Scientist: We start from an antibody Fv against the ligand-binding domain of an AsnC/Lrp transcription regulator from Bacillales.

Target: MYNLQAMDESGTIEGYTVKINRAKAGYKLLAFVLVVIDRTEQIPAFRAFVSDCAEVLECHHLAGEYDYLLKVLVEDTGELEKFLSHTLKSVPGVIRSNTMISLSSLKEKWNR

Starting design: VH: DVQLVESGGGLVQPGGSRKLSCAASGFTVIWSEVHWVRQAPEKGLEWVAYIKFAEDMKYYADTVKGRFTISRDNPKNTLFLQMTSLRSEDTAMYYCARNGKIFFSTNLFLDVWGAGTTVTVSS VL: DIQLTQSPASLAVSLGQRVTISCRASESLFQFNENMLQWYQQKPGQPPKLLIYAASKLASGVPARFSGSGSGTDFSLNIHPVEEDDIAMYFCQQDFSRPPTFGGGTKLEIK

This is the structural model for those sequences.
């Protein structure tokens, strides 16, 4: 049976421990989630989800391999995991997603 | 269009129990973050509890932890606050409020509030 | 939890005057190039209503005589000119970290 010290020395937890320290309590995570919707008739359900879901700050319709880009704000990696595995997967027609976590925002210009 | 309606308040004796309801319309509660916030007479606002995503993501203020339980009935689009071991300091107007969003901002804020329901704990 | 300290607790001013309400946070509320602080107005007998988000941005339908300023830990709500309709309690609220917390409130009266 491994203890945390032994696992850390083996490198099993090293990256996880460092990320927890950098994501100090109180700071939120910003993530960008690419989504593919299976069929056109499922788009209304997806739009209702986007409208109702507080964690989804922005939704952009894309041209290319993915159909939508979501800007998502969550409290930590545990919430992100729950969002991806429970909330997003509960939306009819979402067949594939790809997630990128924002480490920082260097420049943002908002339309008025 | 978007609405929250609280109910279930009233007079209760110390040590008693009461279950508050928050019925939502115009949005889906299972995908949303809805909070209970209370306000004692002529006092400020005190956050009480919220629930998001799954049943294991329930959060409580220290002042109510162990006595209050938040839950929801997803088919009925309704949130609940089960209160037990009530004390006089729990006397307040209880609001439910939705955590909302504004496009092009990372701020989350309570954008939809119900009119509240009053709980009075008195012998 | 992040504590928010409002001052003053109450004040009375004449119509047309300027009011400044302060809110100090126990930690910086700045992330993603924004301050995670809101201001609410609560008129007697009503639930709170959002006035200002992100410290300085007016919510939809809020008169321009309301404004917010500040950054990091120190924030202000300004009302100028004060009108009769502004009699209310005013609260700051942070959403930087869970759980969201409120300031103690400031009661504004006209006199």
């Amino acid at each position: 049976m491994y203890n945390l010290q032994a696992m850390d020395e083996s490198g099993t937890i090293e990256g996880y421990t460092v990320k927890i320290n950098r994501a100090k309590a109180g700071y939120k995570l910003l993530a960008f989630v690419l989504v593919v919707i299976d069929r056109t008739e499922q788009i209304p359900a997806f739009r209702a989800f986007v409208s109702d879901c507080a964690e989804v700050l922005e939704c952009h319709h894309l041209a290319g391999e993915y159909d939508y880009l979501l800007k998502v704000l969550v409290e930590d990696t545990g919430e992100l995991e729950k969002f991806l595995s429970h909330t997003l997967k509960s939306v009819p027609g979402v067949i594939r997603s790809n997630t990128m976590i924002s480490l920082s925002s260097l420049k943002e210009k908002w339309n008025r | 269009d978007v609405q929250l309606v609280e109910s279930g308040g009233g007079l209760v004796q110390p040590g008693g129990s009461r279950k508050l309801s928050c019925a939502a319309s115009g949005f889906t509660v299972i995908w949303s973050e809805v909070h209970w916030v209370r306000q004692a007479p002529e006092k400020g606002l005190e956050w009480v509890a919220y629930i998001k995503f799954a049943e294991d993501m329930k959060y409580y203020a220290d002042t109510v932890k162990g006595r209050f339980t938040i839950s929801r009935d997803n088919p009925k689009n309704t949130l609940f606050l089960q209160m037990t071991s009530l004390r006089s300091e729990d006397t307040a107007m209880y609001y439910c409020a939705r955590n909302g969003k504004i496009f092009f901002s990372t701020n989350l804020f309570l954008d939809v509030w119900g009119a509240g329901t009053t709980v009075t704990v008195s012998s | 939890d992040i504590q928010l300290t409002q001052s003053p607790a109450s004040l009375a001013v004449s119509l047309g005057q300027r009011v400044t309400i302060s809110c100090r946070a126990s930690e910086s509320l700045f992330q993603f190039n924004e301050n995670m602080l809101q201001w609410y107005q609560q008129k007697p007998g009503q639930p709170p209503k959002l006035l200002i988000y992100a410290a300085s941005k007016l919510a939809s339908g809020v008169p321009a005589r309301f404004s917010g300023s500040g950054s990091g830990t120190d924030f202000s709500l300004n009302i100028h000119p004060v009108e009769e309709d502004d009699i209310a309690m005013y609260f700051c609220q942070q959403d930087f970290s869970r759980p969201p917390t409120f300031g103690g409130g400031t009661k504004l009266e006209i006199k």

How does it sit?

Colleague: Numbering runs sequentially along each chain. Heavy CDR-H1 lies against target D52, CDR-H2 meets target E55, E79 and K82, and CDR-H3 reaches target V56 and L57. The light chain covers the target loop from G26 to K28. All structures and outcomes here are computed predictions, with no experimental measurement behind them.

Scientist: The first mutant combines heavy K101S and light F32E. The lysine hydrogen-bonds to the backbone of target V50, C53 and V56, and the phenylalanine rests on target K28, L29, L30 and L73. What happens?

Colleague: The pair is predicted to destabilize the complex, and no reliable pose emerges. Serine probably cannot reach those backbone groups, and glutamate suits a leucine patch poorly, but either could be responsible.

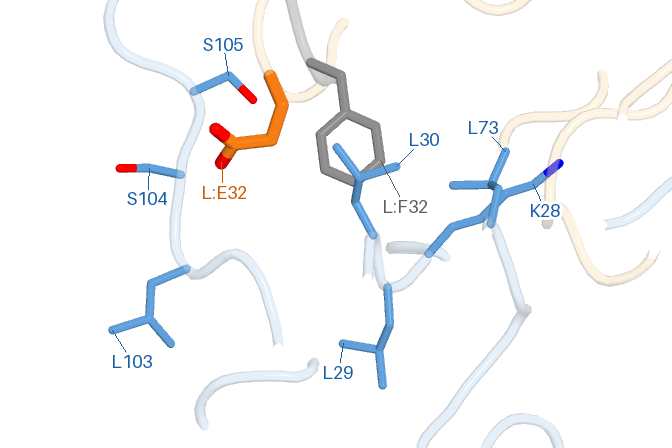
Light F32E, overlaid on the parent's pose near target K28, L29, L30 and L73, with the old side chain gray, the new one orange and target residues blue. Here and below, any dashes link polar atoms that lie close in one sampled model; the text counts only contacts that most of the models share.

Scientist: What about light Q31M? This CDR-L1 glutamine lies against target Y27 and K28 and hydrogen-bonds to the latter's backbone.

Colleague: It is expected to help, and this mutant becomes the parent. Methionine gives up the hydrogen bond but keeps both neighbors, and may better suit the tyrosine ring and the lysine's hydrocarbon stem. Elsewhere, heavy W31 and F53 gain packing, while heavy L108 leaves target L73.

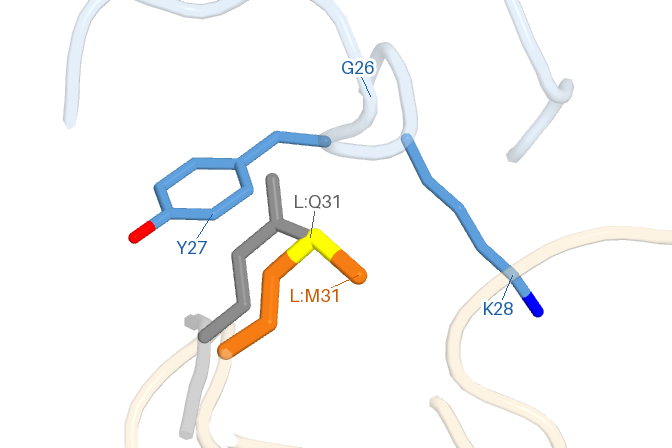
Light Q31M beside target G26, Y27 and K28.

Scientist: Heavy F27, in CDR-H1, only grazes target D52. How does F27D fare?

Colleague: The mutation is predicted to be damaging, and the binder's placement becomes uncertain. Two neighboring aspartates could repel, or the loop may need the ring to hold its shape.

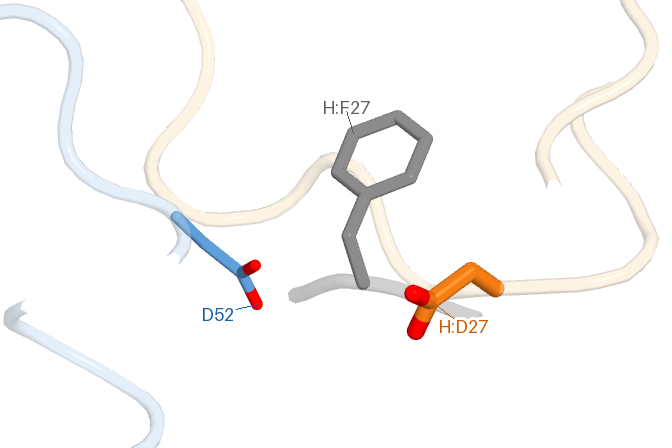
Heavy F27D near target D52.

Scientist: And heavy F27R with S105A? That CDR-H3 serine brushes target L57 and W110.

Colleague: Together they are expected to hurt. Arginine forms a salt bridge with target D52 and a hydrogen bond to target S51, while alanine still brushes target L57. However, hydrogen bonds from heavy T28 to target D52 and heavy W31 to target S90 are lost. Both substitutions at position 27 fit a loop that prefers phenylalanine, though S105A clouds this case.

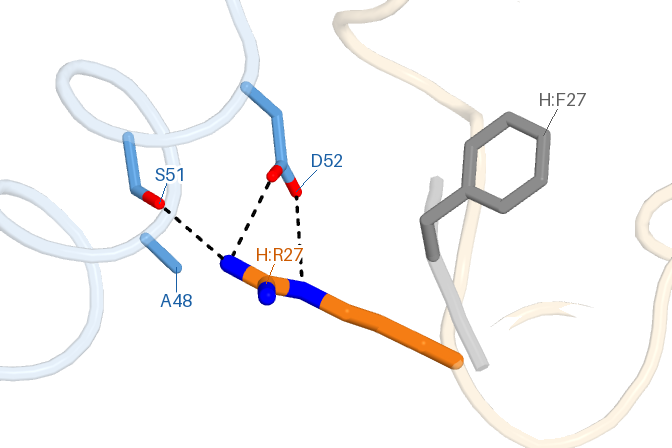
Heavy F27R near target A48, S51 and D52, with the parent overlaid on the mutant's pose.

Scientist: Heavy G100 in CDR-H3 makes marginal contact with target A54. What does G100K do?

Colleague: It is predicted to destabilize the complex, leaving no dependable pose. There may be no room for lysine, or the loop may need glycine's flexibility.

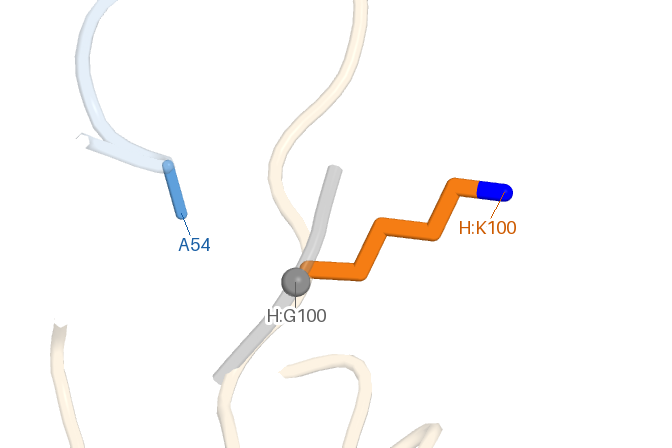
Heavy G100K near target A54, overlaid on the parent's pose.

Scientist: Next is heavy D56N with light R98K. The aspartate forms a salt bridge with target K82, and the arginine lies against target E75, with a backbone hydrogen bond to it.

Colleague: This mutant is predicted to be severely damaging, and its pose is unresolved. Asparagine removes the charge facing target K82, while lysine stays positive but lacks arginine's broad, flat tip. Their effects can't be separated.

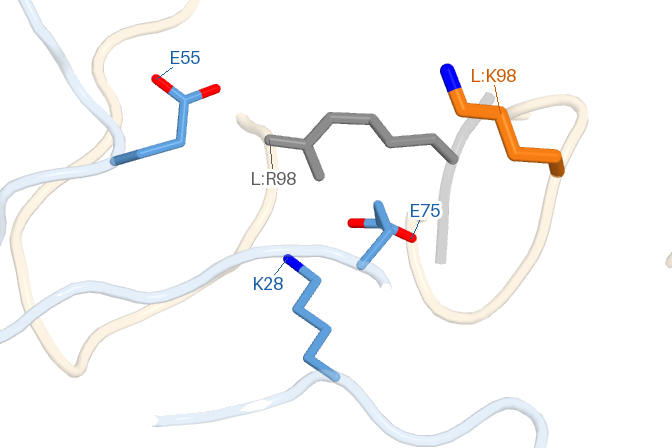
Light R98K near target K28, E55 and E75, overlaid on the parent's pose.

Scientist: Heavy N99 in CDR-H3 hardly reaches target A54. What about N99L?

Colleague: That is predicted to stabilize the complex greatly, giving a new parent. Leucine packs against target A54, and heavy L108 regains target L73. A nonpolar side chain probably fits against alanine's methyl group better than an amide does.

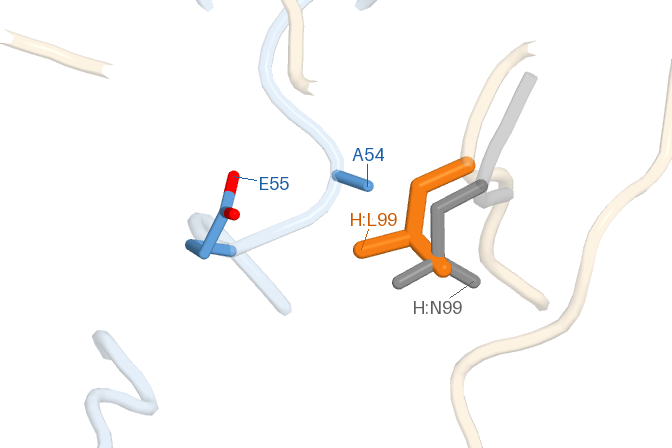
Heavy N99L beside target A54 and E55.

Scientist: Now heavy K101W. The lysine still makes its backbone hydrogen bonds and rests on target A54 and V56.

Colleague: Expect it to hurt badly. Tryptophan keeps the contact with target A54 and bonds to the backbone of target S51, but the bonds to target V50, C53 and V56 disappear. Lysine's charged tip can serve several carbonyls at a helix end, which neither tryptophan nor the earlier serine is likely to match.

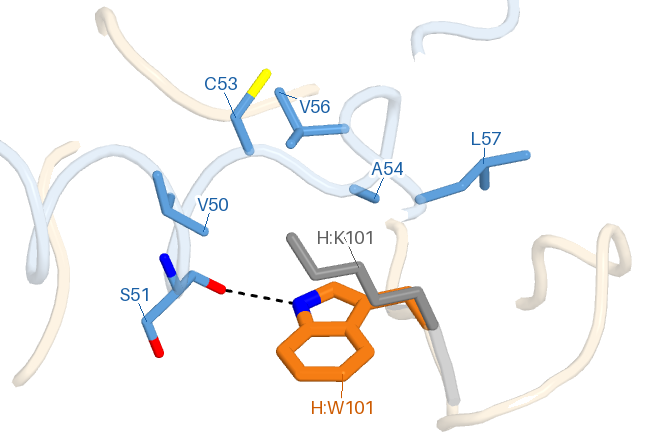
Heavy K101W among target V50, S51, C53, A54, V56 and L57.

Scientist: Heavy Y50 in CDR-H2 skims target E79. How does Y50K compare?

Colleague: It is predicted to be tolerated, with no real change, so the parent stays. The lysine forms a salt bridge with target E75, as does heavy K52. But heavy E33 now sits near that same negative charge and heavy F53 loses target K82, which may cancel the gain.

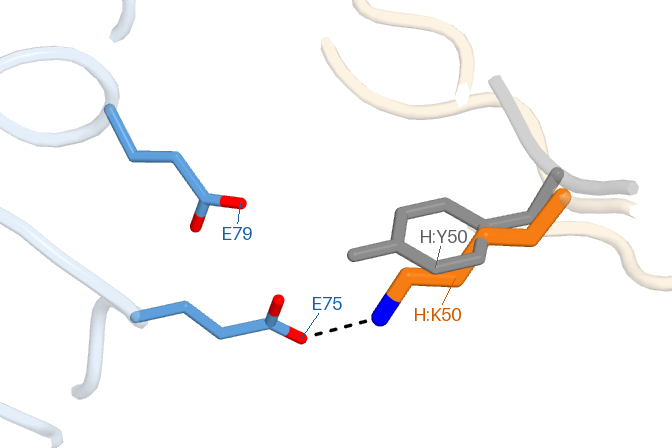
Heavy Y50K near target E75 and E79.

Scientist: What about heavy F103A with L108F, both in CDR-H3? The phenylalanine grazes target L57, and the leucine lies on target A54, E55 and L73.

Colleague: The predicted effect is neutral, and neither is kept. Alanine makes no lasting contact, while the new ring retains leucine's partners and adds target L57. Heavy K101 loses its hydrogen bond to target C53, perhaps offsetting the extra packing.

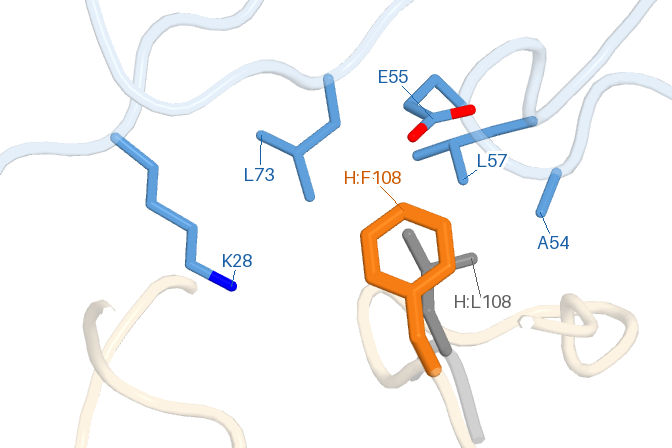
Heavy L108F among target K28, A54, E55, L57 and L73.

Scientist: Consider heavy E55D with D56N. This CDR-H2 glutamate brushes target H86, and the aspartate pairs with target K82.

Colleague: They are predicted to destabilize the complex sharply. Heavy D55 has no steady contact, heavy N56 only grazes target K82, and heavy L108 slips off target L73. The lost salt bridge is a plausible cause, although D56N again has a companion mutation.

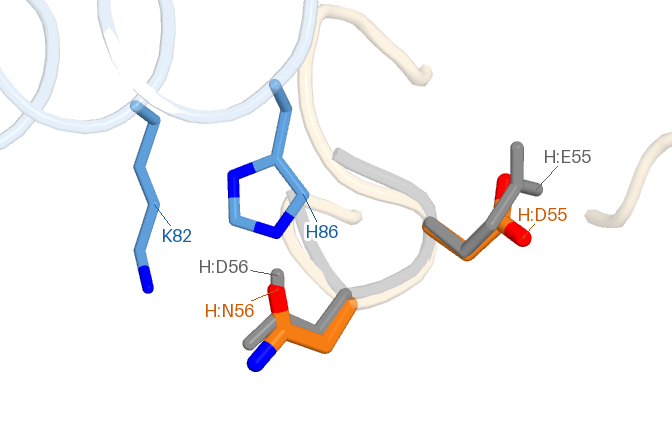
Heavy D56N and E55D near target K82 and H86.

Scientist: Heavy T28 hydrogen-bonds to target D52 through both backbone and side chain. And T28S?

Colleague: It is expected to make little difference, so the parent is unchanged. Serine keeps only the backbone bond, suggesting the side-chain bond contributes little.

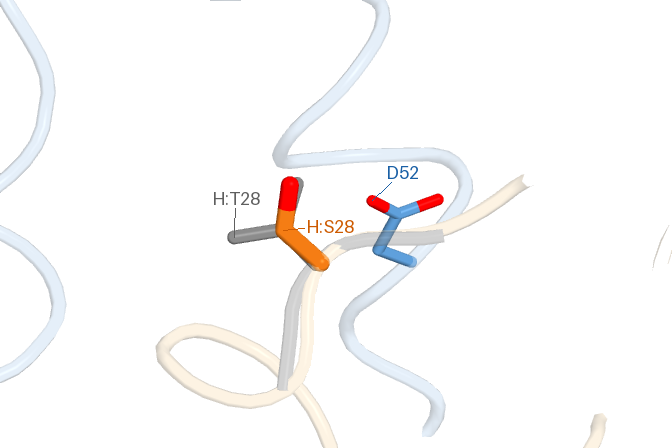
Heavy T28S beside target D52.

Scientist: Then heavy S32A with F104G. The CDR-H1 serine hydrogen-bonds to the backbone of target D52, and in this parent the CDR-H3 phenylalanine only brushes target W110.

Colleague: The combination is predicted to be advantageous, and both are carried forward. Alanine just grazes target D52, and glycine target W110. Heavy F27 now packs against target D52 and light F96 against target G26, while heavy T28 loses its side-chain bond. Smaller residues may let the loops settle, but the contacts don't clearly explain the gain or credit either mutation.

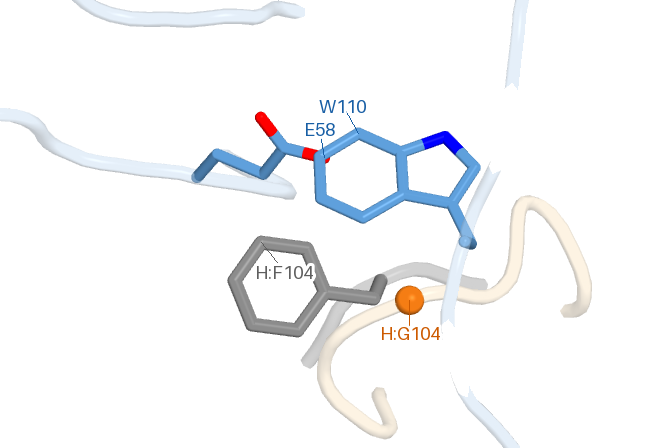
Heavy F104G near target E58 and W110.

Scientist: How about heavy D56G with G104I? The aspartate still pairs with target K82, and the glycine makes that faint contact with target W110.

Colleague: This mutant is expected to hurt. Isoleucine packs against target W110 and N111, but heavy G56 holds no steady contact. Heavy W31 shifts and loses its hydrogen bond to target S90, and heavy F27 leaves target D52. Every mutant lacking heavy D56 fares worse, which points to its salt bridge without isolating it.

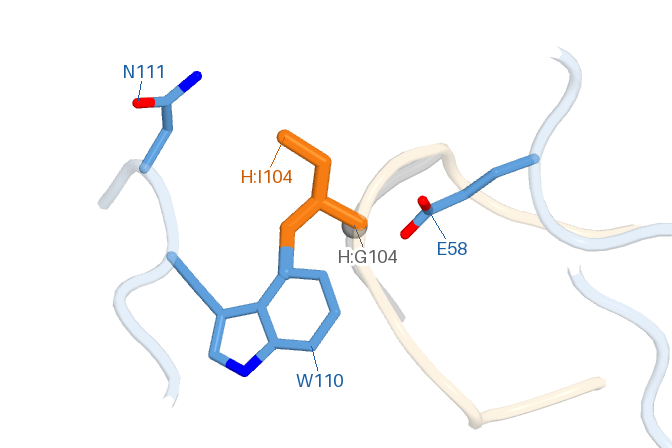
Heavy G104I near target E58, W110 and N111.

Scientist: Which design is best overall?

Colleague: The one with light Q31M and heavy N99L, S32A and F104G. Its complex is predicted to be far more stable than the starting one, with a confidently modelled interface.

Final design: VH: DVQLVESGGGLVQPGGSRKLSCAASGFTVIWAEVHWVRQAPEKGLEWVAYIKFAEDMKYYADTVKGRFTISRDNPKNTLFLQMTSLRSEDTAMYYCARLGKIFGSTNLFLDVWGAGTTVTVSS VL: DIQLTQSPASLAVSLGQRVTISCRASESLFMFNENMLQWYQQKPGQPPKLLIYAASKLASGVPARFSGSGSGTDFSLNIHPVEEDDIAMYFCQQDFSRPPTFGGGTKLEIK

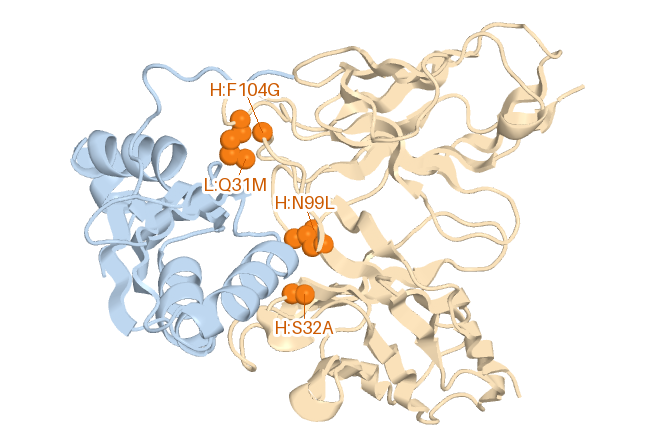
The final complex, with the target pale blue, the binder pale orange and side chains that differ from the start as orange spheres.

Scientist: So what does this target want from a binder?

Colleague: The predictions favor nonpolar side chains at heavy 99, against target A54, and light 31, against target Y27 and K28. They favor lysine at heavy 101 for the backbone of target V50, C53 and V56, and probably aspartate at heavy 56 for target K82. Small residues at heavy 32 and 104 do well as a pair.

Much of the remaining modelled interface is aromatic: heavy W31 around target F49, heavy F53 around target F83, and light F32 on target L30 and L73. Heavy K52 adds salt bridges to target E55 and E79. Heavy W31, F53 and K52 are never varied, so their importance is inferred from contacts alone.

The predictions argue against charge at heavy 27, lysine at heavy 100, tryptophan at heavy 101 and, less certainly, glutamate at light 32. A new salt bridge or extra packing need not help when existing contacts are lost along the way.